Engineer: The target is a DUF4364 family protein, with this sequence: MLSEPMTLYKLMILYMLKQVNFPLTSAQLSNFFLEHEYTTYFTLNQALNELLEARLLHVETNHNSSRYEITREGEETLSFFGNKISPAIINDMDEYLKENKFRLRNEVGVTADFYKSTSHDYIVHCQVREGKNCLINLELSVPDKDQAEIMCDHWKSKSQEIYAFAMKALMSGS

The starting design is a 63-residue minibinder: MDPELRKRLIKLIRLVAGSAAVEEYSDDIAKLLTEEEINAIFAMPDEEIAREAERLVEIAKNQ

Predicted complex (target, then binder):
């Protein structure tokens, strides 16, 4: 019985992407939800994945970064159900976007690269950044280049899940 | 059935249950419901609407 607000979160994501009219990263979307304590990164990541499967969003992949954009089907769905978002939540989203739109356009990406270490291993370096804030920064040692390449290729699609898992594990009291 | 009502139902199924559910079950769900039943779904409280859409998909899967 956890998914009651899931539909609301999906509609809010569609609204934000429609209003900004350019792609946003999951970190950029999550900052709004986390600042207002609407949900966790884990739940937001689940909502994003469901919206992608429903073809209400699509993702642009560019040099180890993933950016979300609303689809035509997403815009039509928002037109049918956007009125389910309360005026108070609409005001929060509108104020946030008004204050941050220029910054959001210019800032933050999902990136991964690798380099060879002095110990003959490879170090995979994966980040999710929002401007000057790093939401997650991972370095992992792997034994060969092929593994490093695979991990970099997967970071864009896996970063939300990995961040959500880490947040859940570290924030849980049990 | 009113084409706009059917369209709204299909968009609800997509929003709640995804594109696979629309492709596999939306026609079956639409055939099982009258316009009155569809209108009753949309008259429910917002959180119950989503649960009802999920239940309809599960019913269609088990046919």
């Amino acid at each position: 019985m956890l998914s009651e607000p899931m539909t609301l979160y999906k509609l809010m994501i569609l609204y934000m992407l429609k209003q900004v009219n350019f792609p946003l990263t999951s970190a950029q979307l999550s900052n709004f939800f986390l600042e207002h304590e609407y949900t966790t990164y884990f739940t937001l990541n689940q909502a994003l994945n469901e919206l992608l499967e429903a073809r209400l969003l699509h993702v642009e992949t560019n040099h180890n970064s993933s950016r979300y954009e609303i689809t035509r089907e997403g815009e039509e769905t928002l037109s049918f159900f956007g009125n389910k978002i309360s005026p108070a939540i609409i005001n929060d989203m509108d104020e946030y976007l008004k204050e941050n739109k220029f910054r959001l356009r210019n800032e933050v990406g999902v990136t991964a690269d690798f380099y060879k270490s002095t110990s003959h291993d490879y170090i995979v370096h994966c980040q999710v950044r929002e401007g000057k804030n790093c939401l997650i920064n991972l370095e992992l040692s792997v034994p060969d280049k092929d593994q490093a390449e695979i991990m970099c290729d997967h970071w864009k699609s896996k970063s939300q899940e990995i961040y959500a898992f880490a947040m859940k594990a570290l924030m849980s009291g049990s | 059935m009113d084409p706009e009502l059917r369209k709204r139902l299909i968009k609800l199924i997509r929003l709640v249950a995804g594109s696979a559910a629309v492709e596999e079950y939306s026609d079956d769900i639409a055939k099982l419901l009258t316009e009155e039943e569809i209108n009753a779904i949309f008259a429910m409280p917002d959180e119950e609407i989503a649960r009802e859409a999920e239940r309809l998909v599960e019913i269609a899967k088990n046919q």

Where do they meet?

Analyst: At a mostly helical site. Binder helix 1 lays K7, R8 and L12 against the target's F80/F81 patch, while its K11 and R14 form salt bridges in the target's acidic E73/E76 patch. Binder L15 nestles among target T7, K10, L11, T77 and F81. Farther along, binder S19 and E23 meet the target's E53 to R55 stretch, binder F42 touches target F81, and binder D46 pairs with target K84. All structures and binding outcomes here are predictions, with no experimental measurements behind them.

Engineer: Choose one label for K7Q in helix 1: beneficial, detrimental, or neutral.

Analyst: Neutral, by prediction. Glutamine rests against target F80 as lysine does, which suggests that this contact needs no positive charge. Binder D46 also comes near the like-charged target E4. The starting design remains the current lead.

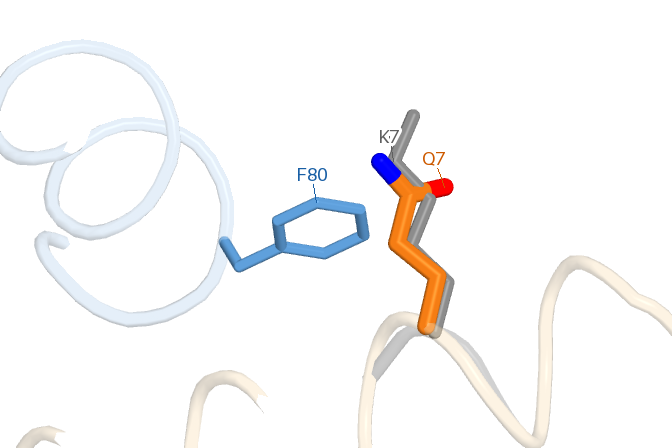
K7Q beside target F80, with the old side chain gray, the new one orange and target residues blue. Only one of the repeated predictions is pictured each time, with dashes for its possible hydrogen bonds; a bond that most other predictions lack is treated as absent in the text.

Engineer: Is the interaction likely to be reinforced by E4Q+K11R, both in helix 1?

Analyst: No, it is predicted to be severely undermined. In the current lead, binder E4 grazes target F80, and binder K11 forms salt bridges with target E73 and E76. Arginine keeps the charge in a broader, flatter group, yet the variant has no reliable placement on the target. Neither replacement can be blamed alone.

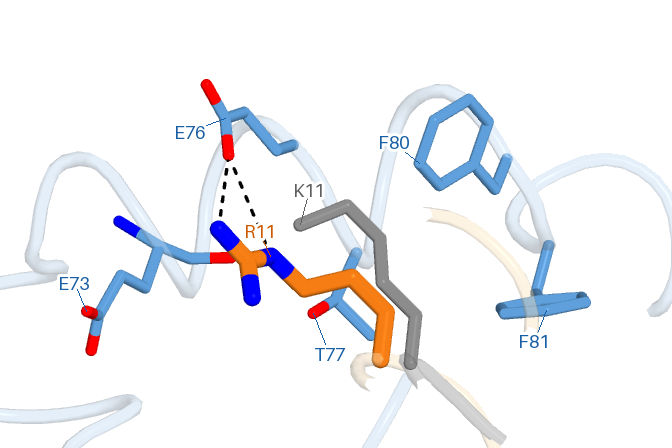
K11R with target E73, E76, T77, F80 and F81.

Engineer: What would you expect from A50Q+R51Y in helix 4?

Analyst: Expect roughly unchanged binding. Binder A50 hardly reaches target T7, whereas the longer glutamine hydrogen bonds to it. Binder position 51 makes no lasting contact either way. A new hydrogen bond may only repay the cost of displacing water, and the pair is not carried forward.

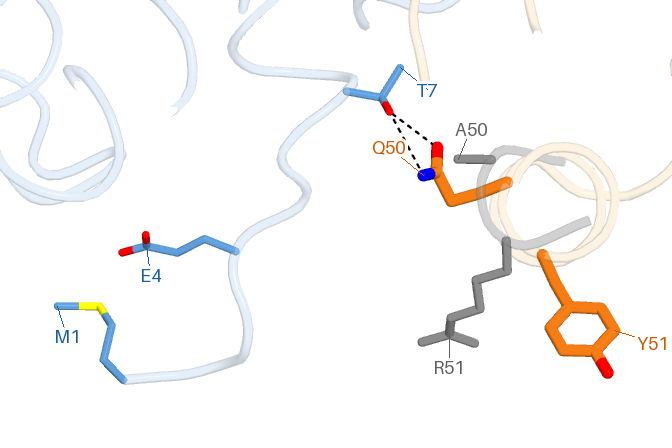
A50Q+R51Y with target M1, E4 and T7.

Engineer: How would you label L12S in helix 1?

Analyst: Detrimental to predicted binding. Serine still touches target F81, and binder F42 gains contact with target M1. But a small polar side chain probably covers the aromatic ring less well than leucine does, so a contact can survive while losing value.

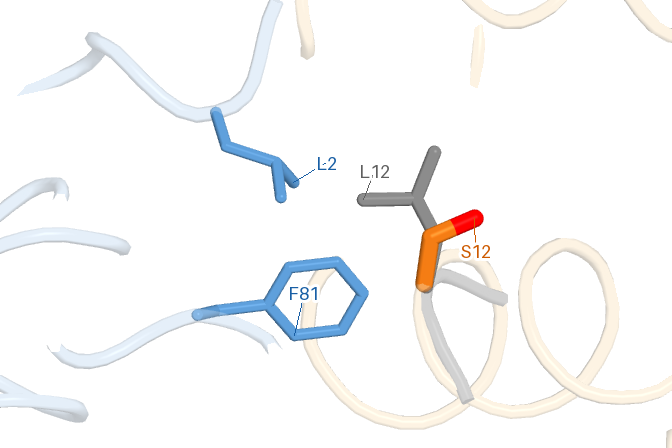
L12S with target L2 and F81.

Engineer: Is E4V+K11L likely to strengthen the interaction?

Analyst: No, the computed interaction is much weaker. The pair removes both the acid near target F80 and the lysine that bridges target E73 and E76. No dependable bound structure emerges to show what the hydrophobic substitutes do, and the verdict applies only to the combination.

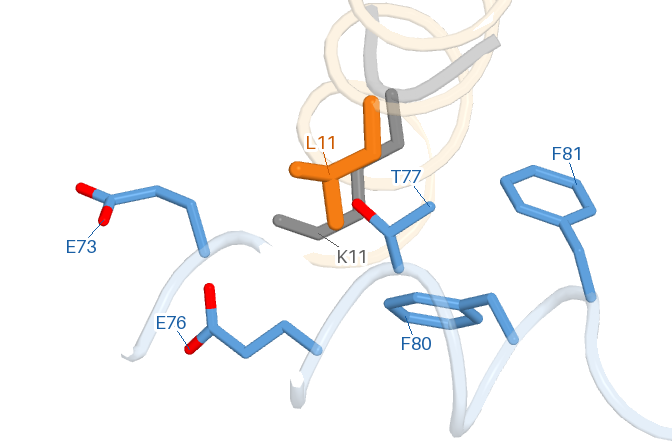
K11L with target E73, E76, T77, F80 and F81.

Engineer: And if E4V+E23K were tested against the target?

Analyst: Expect far weaker binding. Binder E23, in helix 2, forms a salt bridge with target R55, and lysine would put positive charge opposite positive charge. Repulsion is plausible, but the complex is too uncertain to show it, and E4V may also contribute.

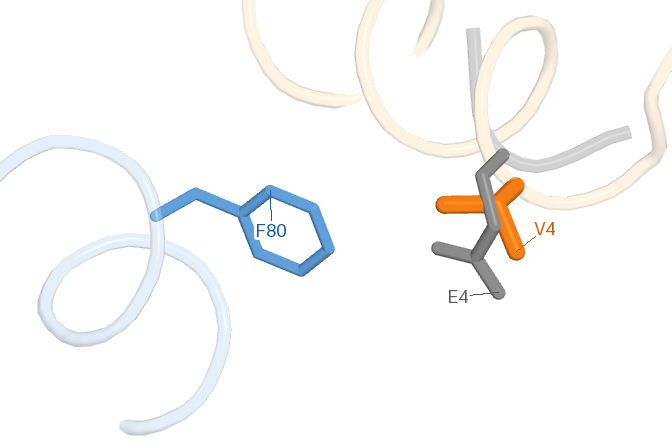
E4V beside target F80.

Engineer: Beneficial, detrimental, or neutral: R14F+D46K, in helices 1 and 4?

Analyst: Strongly detrimental, as modelled, with no settled binding arrangement. Binder R14 normally hydrogen bonds to the backbone of target A54 and pairs with target E73, and a phenyl ring can do neither. D46K meanwhile turns the partner of target K84 into a like charge. Either loss could matter.

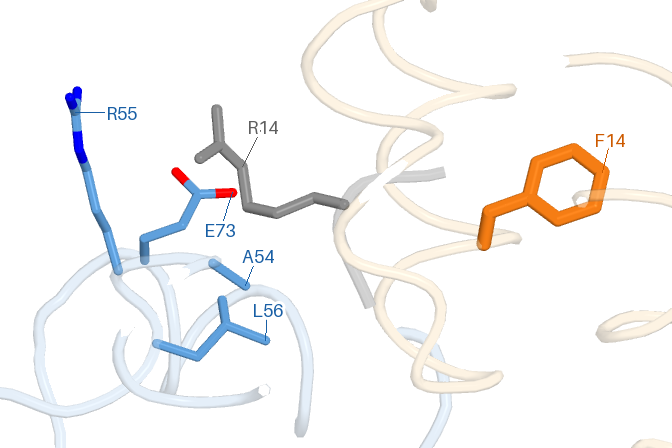
R14F with target A54, R55, L56 and E73.

Engineer: Does R8F in helix 1 reinforce the interaction?

Analyst: No, the prediction leaves it about as is. Phenylalanine keeps arginine's contacts with target F80 and F81 and adds target M1. Binder L12 also reaches target M1 and L2, and binder F42 reaches that same methionine. The contacts don't explain why this extra packing brings no gain. The current lead keeps R8.

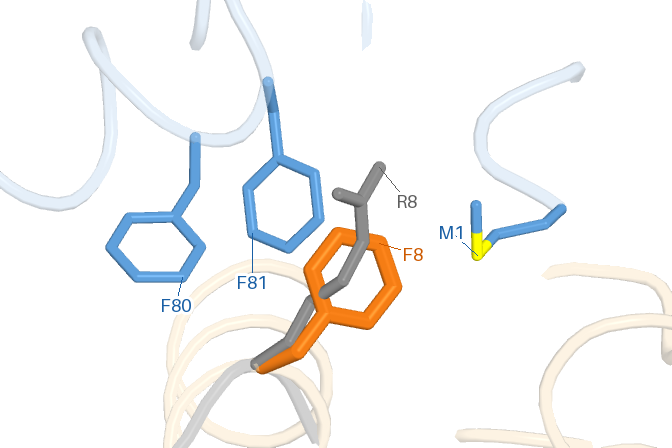
R8F with target M1, F80 and F81.

Engineer: What should I expect from R14I+L15V, neighbours in helix 1?

Analyst: Expect much weaker binding. Isoleucine cannot supply arginine's polar contacts, and valine has less reach than leucine into the pocket around target L11, T77 and F81. Both are also branched near the backbone, which suits helices less well. With no credible complex to inspect, these possibilities stay unresolved.

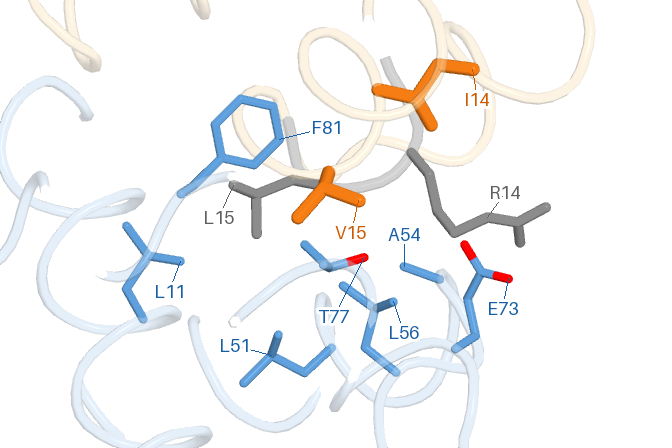
R14I+L15V with target L11, L51, A54, L56, E73, T77 and F81.

Engineer: Which label fits R14M alone?

Analyst: Detrimental, by a large predicted margin. The binder no longer finds a well-defined position, and here a single replacement is responsible. Methionine is long and flexible enough to mimic arginine's stalk, so I infer that the polar head matters, through its hydrogen bond to the target A54 backbone, its charge, or both.

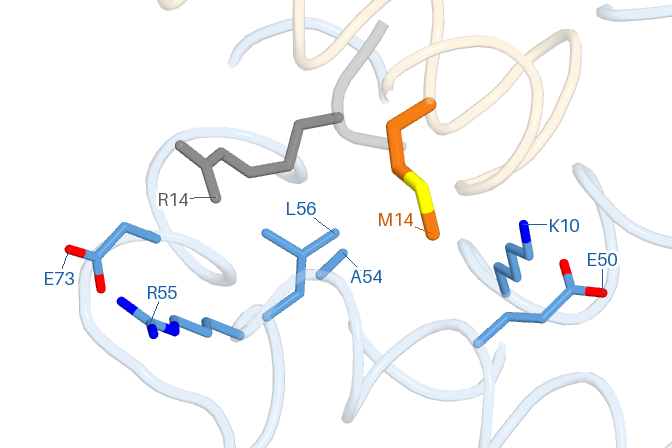
R14M with target K10, E50, A54, R55, L56 and E73.

Engineer: Is the interaction likely to be reinforced by K7Y?

Analyst: No, it is predicted to be badly undermined. Binder K7 lies against target F80, where an aromatic partner might seem suitable, but tyrosine yields no trustworthy bound arrangement. Since glutamine is tolerated, the rigid, bulky ring may fit poorly where a slender chain can adjust.

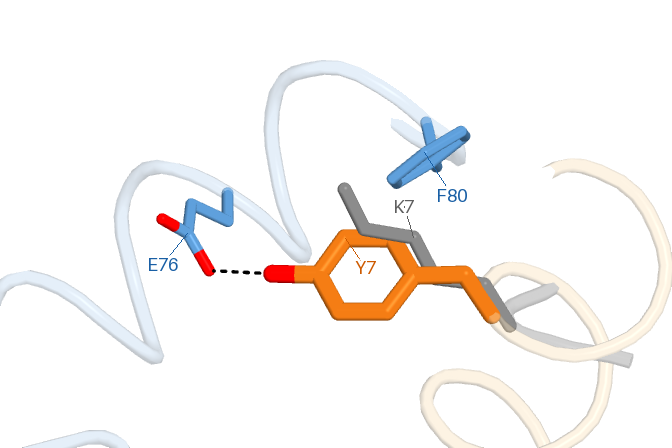
K7Y with target E76 and F80.

Engineer: What would you expect if K7Q+K11L were applied?

Analyst: Expect much stronger binding. This variant becomes the current lead. Binder Q7 trades lysine's contact with target F80 for packing and a hydrogen bond with target E76. Binder L11 gives up the salt bridges but still lies against target E76 and F80. The gain comes even though binder R14 stops packing against target E73 and binder E23 approaches that same acid.

Plausibly, leucine gives the aromatic ring a better hydrophobic neighbour while glutamine satisfies the acid that lysine leaves behind. K7Q alone is neutral and K11L fares poorly alongside E4V, so context appears to matter, although no variant isolates K11L.

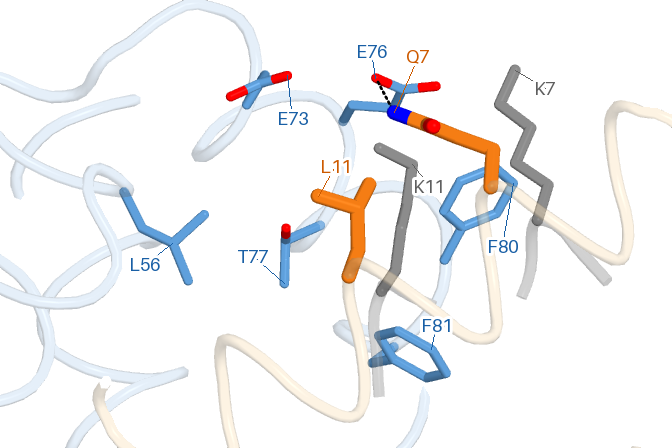
K7Q+K11L with target L56, E73, E76, T77, F80 and F81.

Engineer: On that background, choose a label for N39Q+P45S, in helix 3 and the following loop.

Analyst: Sharply detrimental in the prediction. Binder N39 has no persistent target contact and binder P45 only brushes target E4, so contacts don't explain why the bound arrangement becomes uncertain. Proline may stiffen the loop before helix 4, but that is conjecture, and the replacements are not separated.

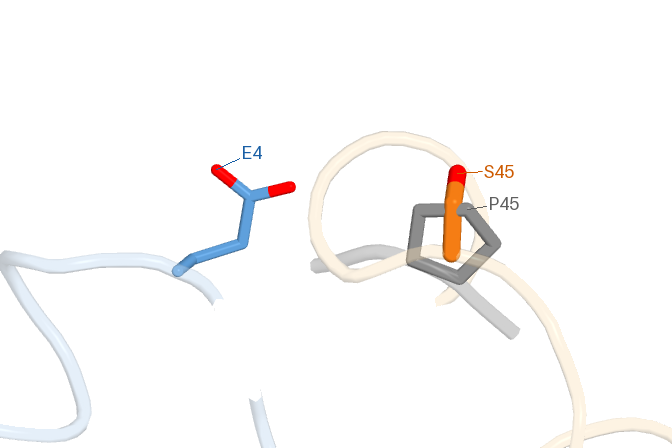
P45S beside target E4.

Engineer: Is L11Y+R14N, in helix 1, likely to reinforce the interaction?

Analyst: No, it is modelled as far weaker, and no convincing complex forms. Tyrosine may be too bulky where binder L11 meets target E76 and F80. Asparagine is polar but short and uncharged, so it cannot keep arginine's salt bridge to target E73 and may not reach the target A54 backbone. Either replacement could be responsible.

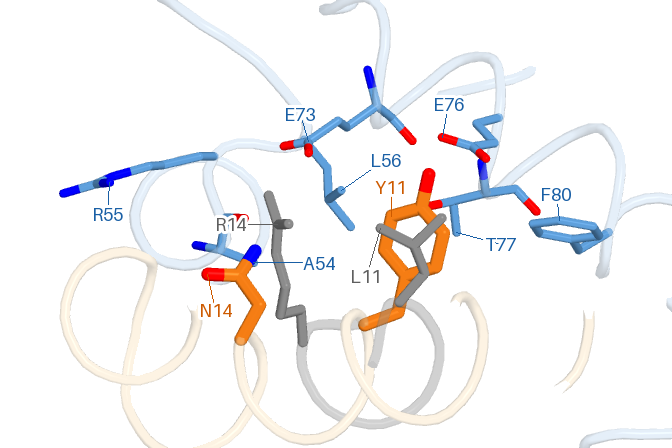
L11Y+R14N with target A54, R55, L56, E73, E76, T77 and F80.

Engineer: What would you expect from S19K, in the loop after helix 1?

Analyst: Expect binding to fall steeply. Serine only skims target E50, E53 and A54 in the current lead, and lysine still skims the latter two. Elsewhere, binder Q7 loses its packing with target E76, binder R14 exchanges its salt bridge to target E73 for simple packing, and binder A20 leaves target A54. New contacts from binder F42 to target F81 and binder D46 to target L2 apparently don't compensate. A long, charged side chain here may shift how the whole binder sits.

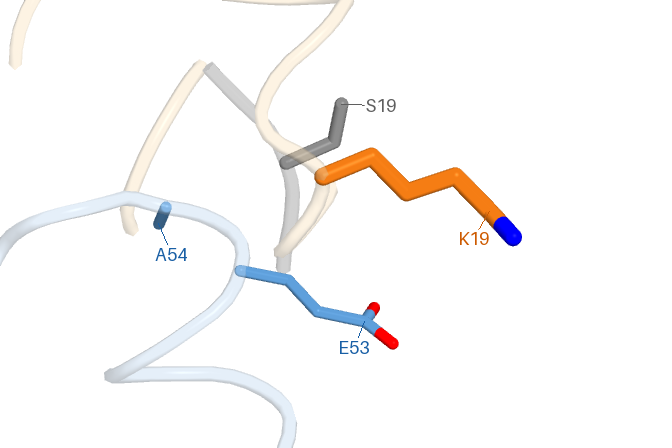
S19K with target E53 and A54.

Engineer: Choose one label for E23T in helix 2.

Analyst: Beneficial to predicted binding, and this variant becomes the current lead. Binder E23 sits near the like-charged target E73, whereas threonine hydrogen bonds to the backbone of target E53 and rests against target A54 and R55. Relieving repulsion while fitting that stretch probably helps. Binder Q7 also gains contact with target F80, and the backbone of binder V16 hydrogen bonds to target K10. In exchange, binder R14 loses its salt bridge to target E73, and binder A20 loses its contacts with target E53 and A54.

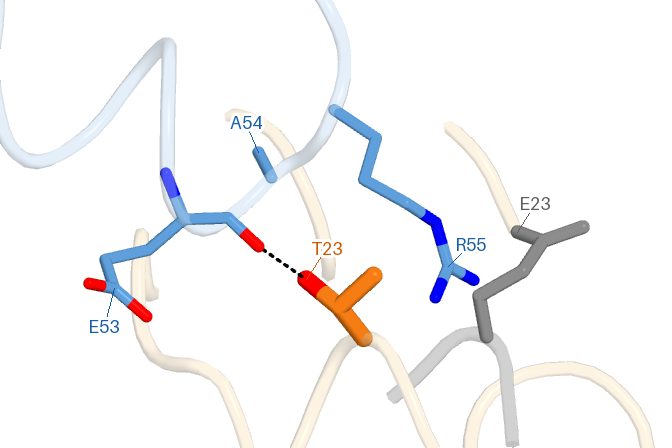
E23T with target E53, A54 and R55.

Engineer: Which design ranks best overall?

Analyst: The one carrying K7Q+K11L+E23T, which has a confidently modelled interface and is predicted to bind far better than the start. Its sequence is: MDPELRQRLILLIRLVAGSAAVTEYSDDIAKLLTEEEINAIFAMPDEEIAREAERLVEIAKNQ

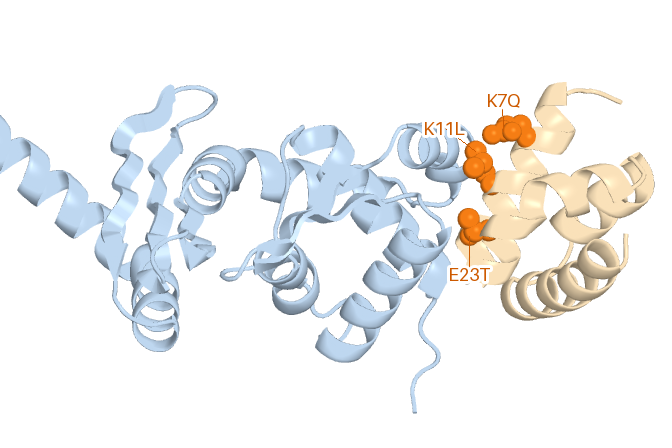
The whole final complex, with the target pale blue, the binder pale orange and the side chains of K7Q+K11L+E23T as orange spheres.

Engineer: What does this target want from a binder?

Analyst: The predictions favor an interface carried by binder helix 1. Leucines at 11 and 12 cover target F80 and F81, with position 11 supported only in combination with glutamine at 7, which hydrogen bonds to target E76. Arginine at 14 reaches the target A54 backbone, and every variant lacking it ranks far lower. Leucine at 15 fills the neighbouring pocket, though its contribution is never isolated. Near target E53 to R55, small polar side chains are favored: serine at binder position 19 and threonine at 23.

On the binder, the predictions argue against tyrosine at 7, serine at 12, lysine at 19 and giving up R14. Replacing E4, L15 or D46, or the N39/P45 pair, also calls for caution, although that evidence comes only from combined replacements.